# Fitting a nanobody to an archaeal acylphosphatase-like domain

A surface that mixes hydrophobic and charged side chains poses a chemical problem: a binder must cover the nonpolar groups without stranding nearby charges away from water. The site considered here, on an archaeal acylphosphatase-like domain-containing protein, combined such a helical face with a polar loop and a strand.

Target sequence: MRKAVKIQITGPIQPLFFKRFIKDKADKLNIRGFIREIPTATTDKKIEIFIEGDEPDVNAMAEICKIGPSQSNMRKIEEKTETFQNFRDFKILNN

Starting nanobody: QVQLVESGGGLVQAGGSLRLSCAASGFISSTFTAGWYRQAPGKQRELVAAILSSGYTFYGDSVKGRFTISRGNAKNTVYLQMNSLSVEDTAVYYCARRDSSGSSDTTVGYFDYWGQGTQVTVSS

Computed backbone of the complex, before any changes:
Amino acid sequence: MRKAVKIQITGPIQPLFFKRFIKDKADKLNIRGFIREIPTATTDKKIEIFIEGDEPDVNAMAEICKIGPSQSNMRKIEEKTETFQNFRDFKILNN
Amino acid sequence: QVQLVESGGGLVQAGGSLRLSCAASGFISSTFTAGWYRQAPGKQRELVAAILSSGYTFYGDSVKGRFTISRGNAKNTVYLQMNSLSVEDTAVYYCARRDSSGSSDTTVGYFDYWGQGTQVTVSS
């Protein structure tokens, strides 16, 4: 079964390290989609992640996104089911 | 409430191996996600390994291929096998656990419970 999910994470995140971590894990799970940083007015960072693929792999990838590469105090995590978009790979996007 | 206790740390020469154990006690769930983190002096606590409730495992880049996370036969123990150790692996190692009833919103991170840590020191 196919699944698509959008995750938005707000907190004191190191964006470059976080994005590289997510890209690496998405590629290993054959997850398609993107990750990008959303500009904020605060010192907290906001990261948007879109993932799609087979449901078990998307479920695992969503947990990986919430675990992250380091112990961080994510202040807010939002997760929403989305319509499948048929991305061909997983990309780090510039705003 | 769950309590986690790490064991198996100590002093080891470079190239050697250690196996860390994390014993959970209290009201523990049969389904859980667990992880190992480490913190060297002056550094952030970083992910070493995680095992999801599904059984899927993943590792930090610095330890990939050398370390293996696993669960014991009972629901109360998680292991970290560390091979080919180098001085860069010297750190306090912490286990972490999230039981399956976790919330979708967190203010302190993904894991609910943390151990006190066990020191691993790798001499050259």
């Amino acid at each position: 079964m196919r699944k698509a999910v959008k995750i938005q994470i707000t907190g004191p995140i190191q964006p470059l390290f976080f994005k590289r971590f997510i890209k690496d894990k998405a590629d290993k799970l054959n997850i398609r989609g993107f990750i990008r940083e959303i500009p904020t007015a605060t010192t907290d960072k906001k990261i948007e992640i879109f993932i799609e693929g087979d449901e078990p792999d998307v479920n695992a990838m969503a947990e990986i996104c919430k675990i992250g590469p380091s112990q961080s105090n994510m202040r807010k995590i939002e997760e929403k089911t989305e319509t499948f978009q048929n991305f061909r790979d997983f990309k780090i996007l510039n705003n | 409430q769950v309590q986690l206790v790490e064991s198996g740390g100590g002093l080891v020469q470079a190239g050697g191996s250690l196996r860390l154990s994390c014993a959970a006690s209290g009201f523990i769930s049969s389904t859980f996600t667990a992880g190992w983190y480490r913190q060297a002096p002056g550094k952030q606590r970083e992910l070493v390994a995680a095992i999801l409730s599904s059984g899927y495992t993943f590792y930090g880049d610095s330890v990939k291929g050398r370390f293996t996370i696993s669960r014991g036969n009972a629901k109360n123990t998680v292991y970290l096998q560390m091979n080919s150790l180098s001085v860069e692996d010297t750190a306090v190692y912490y286990c972490a656990r999230r039981d399956s009833s976790g919330s979708s919103d967190t203010t302190v991170g993904y894991f609910d419970y943390w151990g006190q840590g066990t020191q691993v020191t790798v001499s050259s």

Residues are numbered sequentially along each chain, not by an antibody convention. All structures and effects on binding were computed, and none was tested experimentally.

In the starting model, binder Leu47, Tyr56 and Phe58 together covered target Phe21, Leu29, Ile64 and Ile67, while framework residues Tyr37, Arg45 and Trp114 surrounded target Gln71. Each substitution was made in the best design so far and carried forward only if it improved on that design.

## Y110F

Binder Tyr110, in CDR3, lay against target Glu63, Lys66 and Ile67 and hydrogen-bonded to Glu63. Phenylalanine was predicted to be tolerated, but offered no advantage. It preserved the packing without that bond, and binder Thr33 bonded to Glu63 instead, suggesting that the hydroxyl was dispensable.

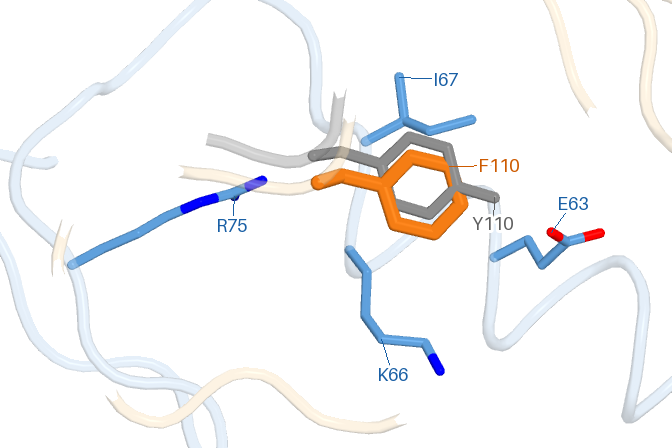
Y110F, with the old side chain in gray, the new one in orange, and target Glu63, Lys66, Ile67 and Arg75 in blue. Dashes in these pictures mark polar contacts in a single prediction; only those that persist from model to model count as bonds in the text.

## Y110R

Arginine next replaced binder Tyr110, the hydrogen-bonding partner of target Glu63. The result was a large predicted loss. No reliable binding arrangement emerged; a flexible cation apparently could not stand in for the ring, even with an acid nearby.

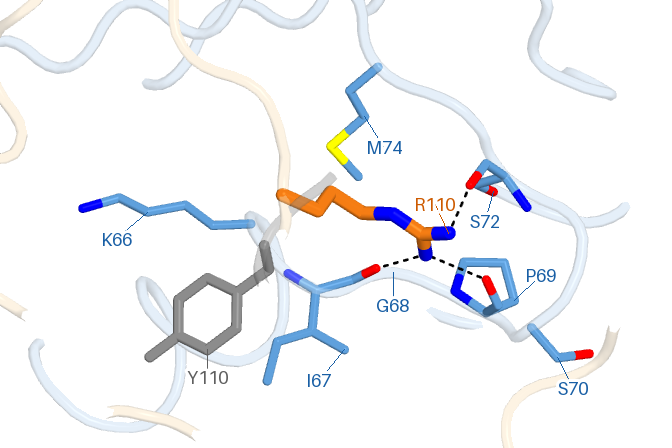
Y110R with target residues including Lys66, Ile67 and Met74.

## Y110E

Glutamate put a negative charge where binder Tyr110 had touched target Glu63, Lys66 and Ile67. It was predicted to be severely damaging. The complex could not be modeled with confidence, so lost packing and repulsion from Glu63 are only plausible causes.

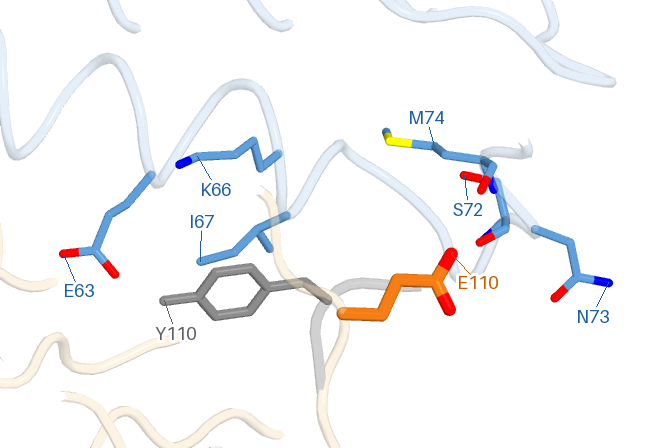
Y110E laid onto the earlier design's pose, with target residues including Glu63, Lys66 and Ile67.

## L52W

Binder Leu52, which rested on target Ala60 and Glu63 from CDR2, was changed to tryptophan. This design was far inferior by the score, and its placement on the target was uncertain. The indole may have been too bulky to fit against the helix.

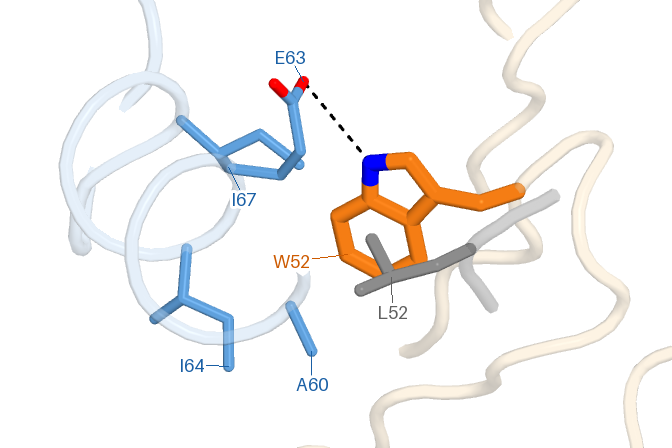
L52W with target Ala60, Glu63, Ile64 and Ile67.

## F111Y

Tyrosine added a hydroxyl to binder Phe111, a CDR3 residue packed against target Ile67. The prediction was essentially unchanged, and phenylalanine stayed. The new ring only grazed Ile67, so close packing there seemed not to be essential.

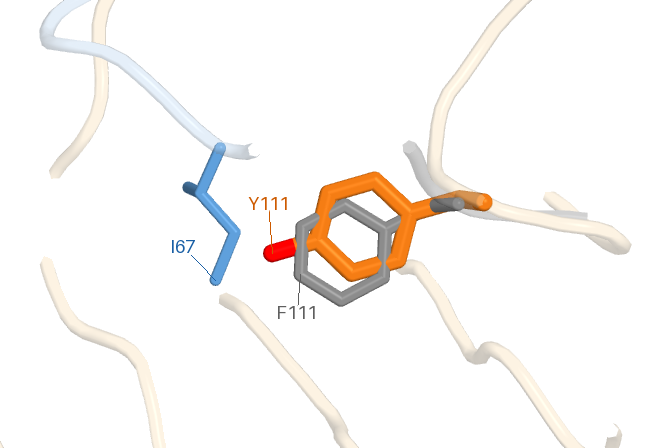
F111Y with target Ile67.

## F111M

Methionine replaced the ring of binder Phe111, which lay on target Ile67, with a flexible nonpolar chain. A large predicted loss followed, with no dependable model of the complex. Since tyrosine had been tolerated, aromatic shape probably mattered more than hydrophobicity alone, perhaps by supporting CDR3.

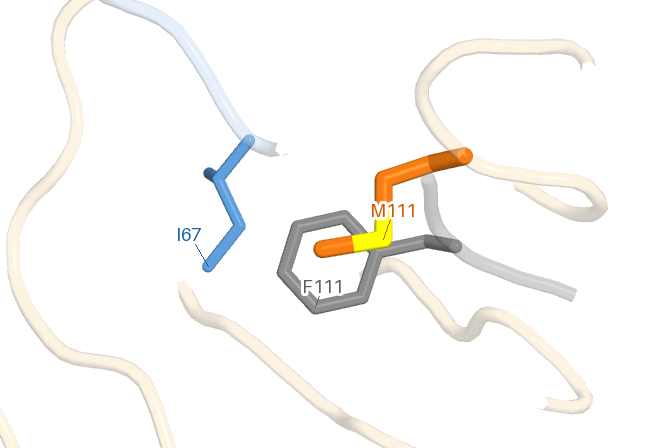
F111M with target Ile67.

## V108G

Binder Val108, in CDR3, only brushed target Ser72, Asn73 and Met74. Replacing it with glycine gave a predicted gain, and V108G was carried forward. Gly108 made little contact itself, while binder Phe58 gained packing against target Lys25. These contacts did not clearly explain the gain, though removing a β-branched side chain may have relaxed the loop.

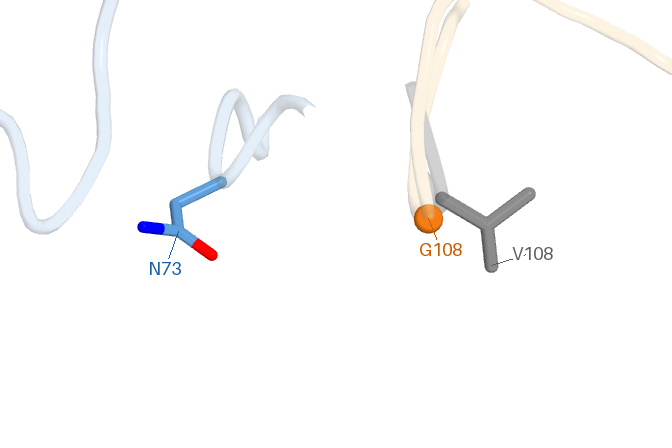
V108G with target Asn73.

## Y59K

Binder Tyr59, in CDR2, hydrogen-bonded through its backbone to target Lys25. Lysine was predicted to be tolerated without benefit and was not kept. The bond persisted, as might be expected of an interaction that did not use the side chain.

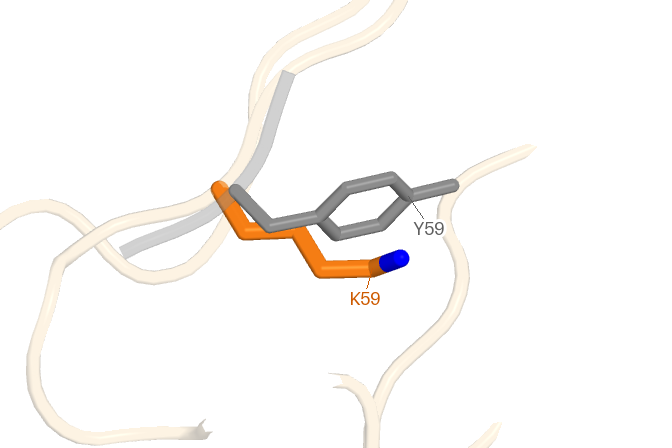
Y59K, with no target residue close enough to be drawn.

## Y110D

In the best design so far, binder Tyr110 still bonded to target Glu63 and covered Lys66 and Ile67. Aspartate in its place was far inferior by the score and left the binding mode unresolved. Like glutamate, it probably sacrificed packing while bringing a negative charge toward Glu63.

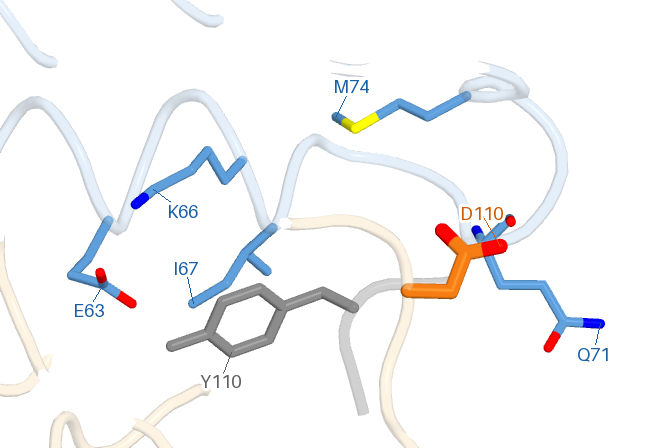
Y110D with target residues including Glu63, Lys66 and Ile67.

## Y110I

Isoleucine put a branched hydrocarbon where binder Tyr110 had met target Glu63, Lys66 and Ile67. The predicted loss was large. Ile110 still contacted Lys66 and Ile67 but made no bond to Glu63. Phenylalanine had given up that bond harmlessly, so the missing flat ring was the likelier cause.

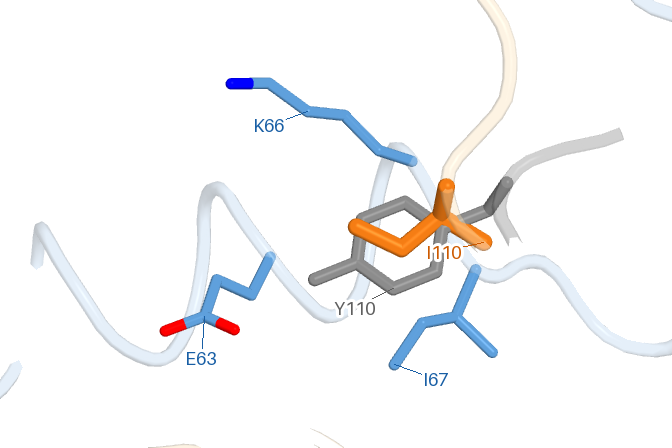
Y110I with target Glu63, Lys66 and Ile67.

## L52E

Glutamate replaced binder Leu52 at its contact with target Ala60 and Glu63. This substitution was predicted to be highly damaging, and no trustworthy pose was found. Repulsion from Glu63 may have contributed. Together with L52W, the result suggested a preference for a nonpolar side chain of moderate size.

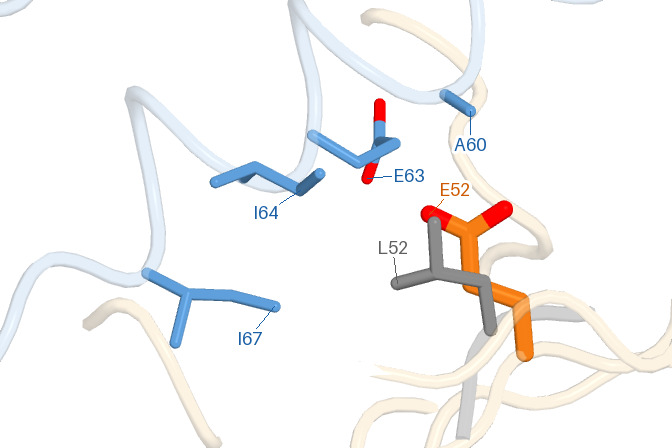
L52E laid onto the earlier design's pose, with target Ala60, Glu63, Ile64 and Ile67.

## D105P

Binder Asp105, in CDR3, had no persistent contact with the target. Proline was predicted to be advantageous, and D105P joined V108G. Pro105 only skimmed target Lys66 and Ile77, but binder Ser104 now hydrogen-bonded to Lys66. Binder Thr106 and Gly108 also formed backbone-to-backbone hydrogen bonds with target Ile77 and Met74, respectively. Proline restricts backbone rotation and may have held the loop in a shape suited to pairing with the target strand.

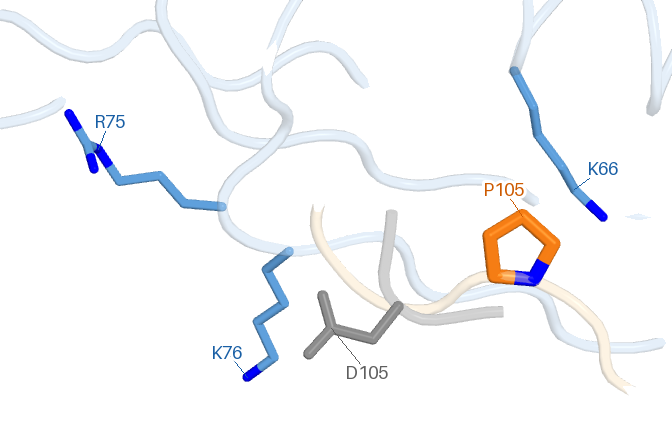
D105P with target Lys66, Arg75 and Lys76.

## Y110T

Threonine kept a hydroxyl but removed the ring with which binder Tyr110 covered target Glu63, Lys66 and Ile67. It brought a large predicted loss. Thr110 scarcely reached target Lys66 and Ser72, binder Leu47 lost its packing on Ile67, and the bonds from binder Ser104 and Thr106 disappeared. The ring therefore seemed to help seat the surrounding interface.

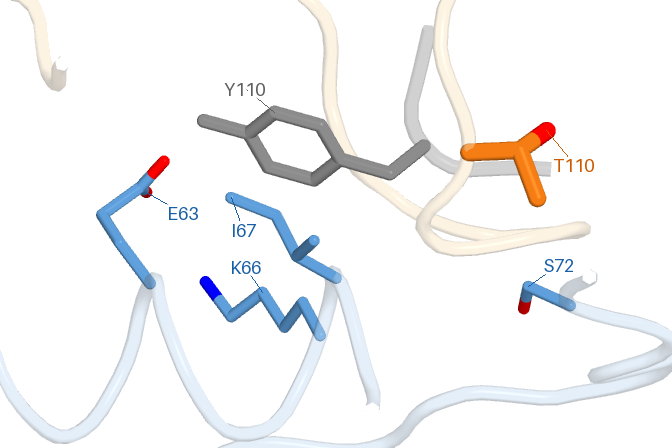
Y110T with target Glu63, Lys66, Ile67 and Ser72.

## G109S

Binder Gly109, in marginal contact with target Ser72 and Asn73, was changed to serine. The design was superior by the score and became the best so far. Ser109 hydrogen-bonded to the backbone of Ser72, probably extending the attachment of CDR3 along the target loop with little added bulk.

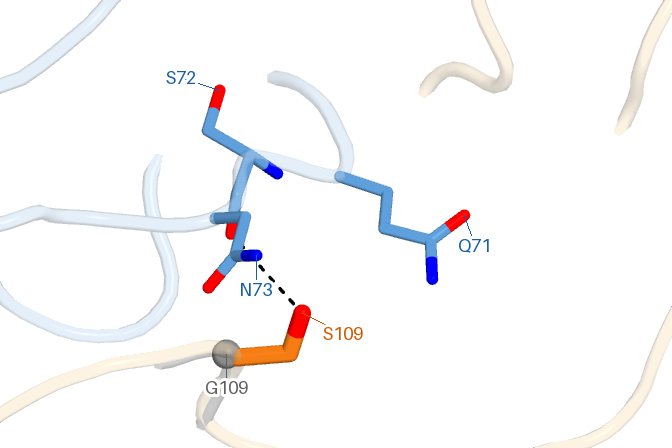
G109S with target Gln71, Ser72 and Asn73.

## G108I

Isoleucine replaced binder Gly108, whose backbone paired with that of target Met74. The substitution was predicted to be strongly damaging. Ile108 made only glancing contacts, and the Met74 bond vanished along with those from binder Ser104 and Thr106. Both valine and isoleucine had now fared worse than glycine, suggesting that β-branching hindered the loop's approach.

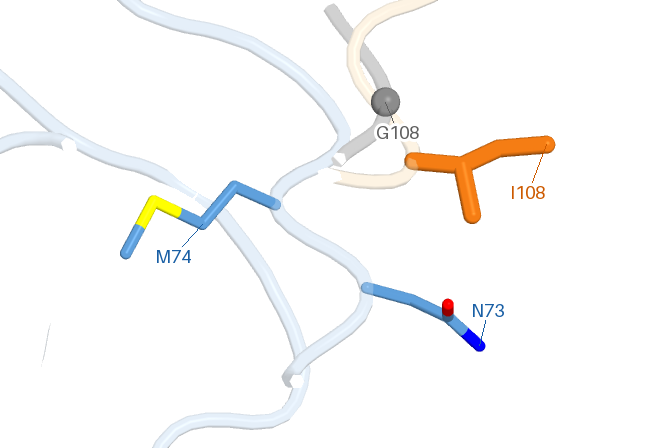
G108I with target Asn73 and Met74.

## P105S

Binder Pro105, which lightly touched target Ile77, was exchanged for serine. A large predicted loss resulted. Ser105 only brushed target Glu79, binder Ser104 lost its bond to target Lys66, and binder Asp61 lost its salt bridge to target Lys25. Proline's advantage over both aspartate and serine pointed to backbone restraint more than direct contact.

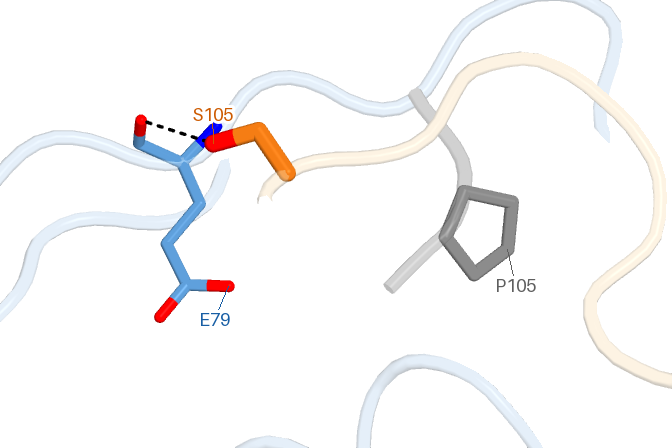
P105S with target Glu79, the old binder laid onto the new pose.

## S104K

Lysine replaced binder Ser104, the hydrogen-bonding partner of target Lys66. By the score, this design was far inferior. Lys104 formed a salt bridge with target Glu79 but also sat near the positive charge of Lys66. Repulsion and the lost hydrogen bond probably outweighed the new ion pair.

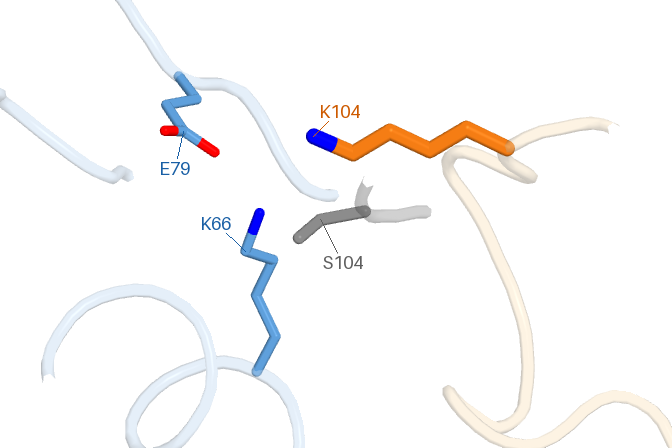
S104K with target Lys66 and Glu79, the old binder laid onto the new pose.

## Y56R

Binder Tyr56, in CDR2, lay against target Leu29 and Ile64. Arginine there produced a predicted loss. It contacted target Leu29 and Ala60 and formed a salt bridge with target Asp57, but left Ile64, while the bridge from binder Asp61 to target Lys25 disappeared. The new charge pair apparently did not repay these losses.

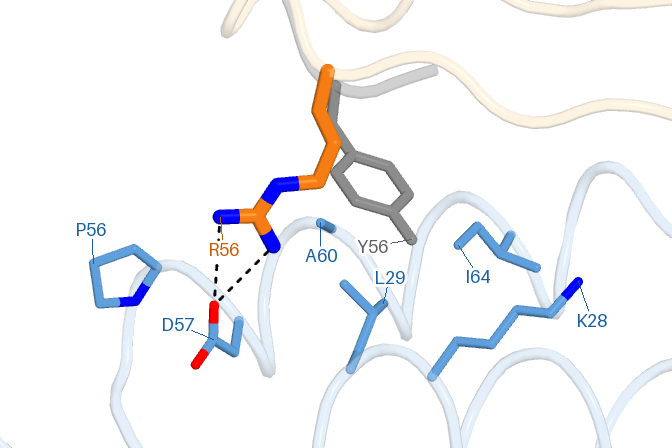
Y56R with target residues including Leu29, Asp57, Ala60 and Ile64.

## V108G/D105P/G109S

The best design overall carried V108G/D105P/G109S, all in CDR3. It was far superior to the starting nanobody by the score, and its interface was modeled with confidence.

Final sequence: QVQLVESGGGLVQAGGSLRLSCAASGFISSTFTAGWYRQAPGKQRELVAAILSSGYTFYGDSVKGRFTISRGNAKNTVYLQMNSLSVEDTAVYYCARRDSSGSSPTTGSYFDYWGQGTQVTVSS

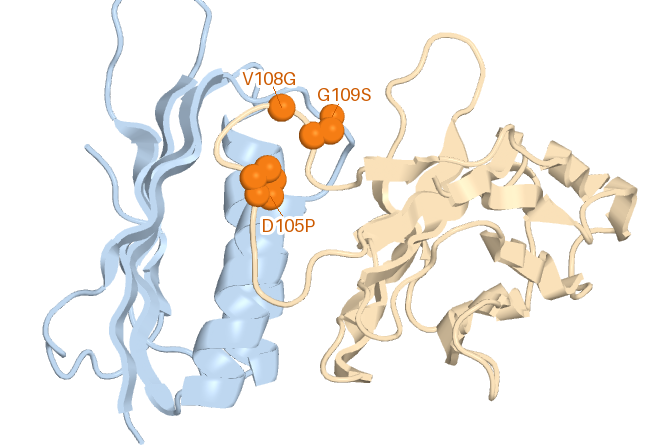
The final complex, with the target in pale blue, the binder in pale orange, and the side chains changed by V108G/D105P/G109S as orange spheres.

Against the target's helical face, the predictions favored aromatic rings at binder positions 110 and 111, a medium-sized nonpolar residue at 52, and tyrosine over arginine at 56. Binder Leu47, Phe58 and the framework residues around target Gln71 also carried the modeled interface, although they were never varied. Binder position 59, which bonded through its backbone, accepted either tyrosine or lysine.

Along the target's loop and strand, the predictions favored a CDR3 shaped for backbone pairing, with proline at 105, glycine at 108, and small hydrogen-bonding serines at 104 and 109. They disfavored nonaromatic residues at binder positions 110 and 111, great bulk or negative charge at 52, β-branching at 108, and long cationic side chains at 56 and 104, even where these offered a new salt bridge.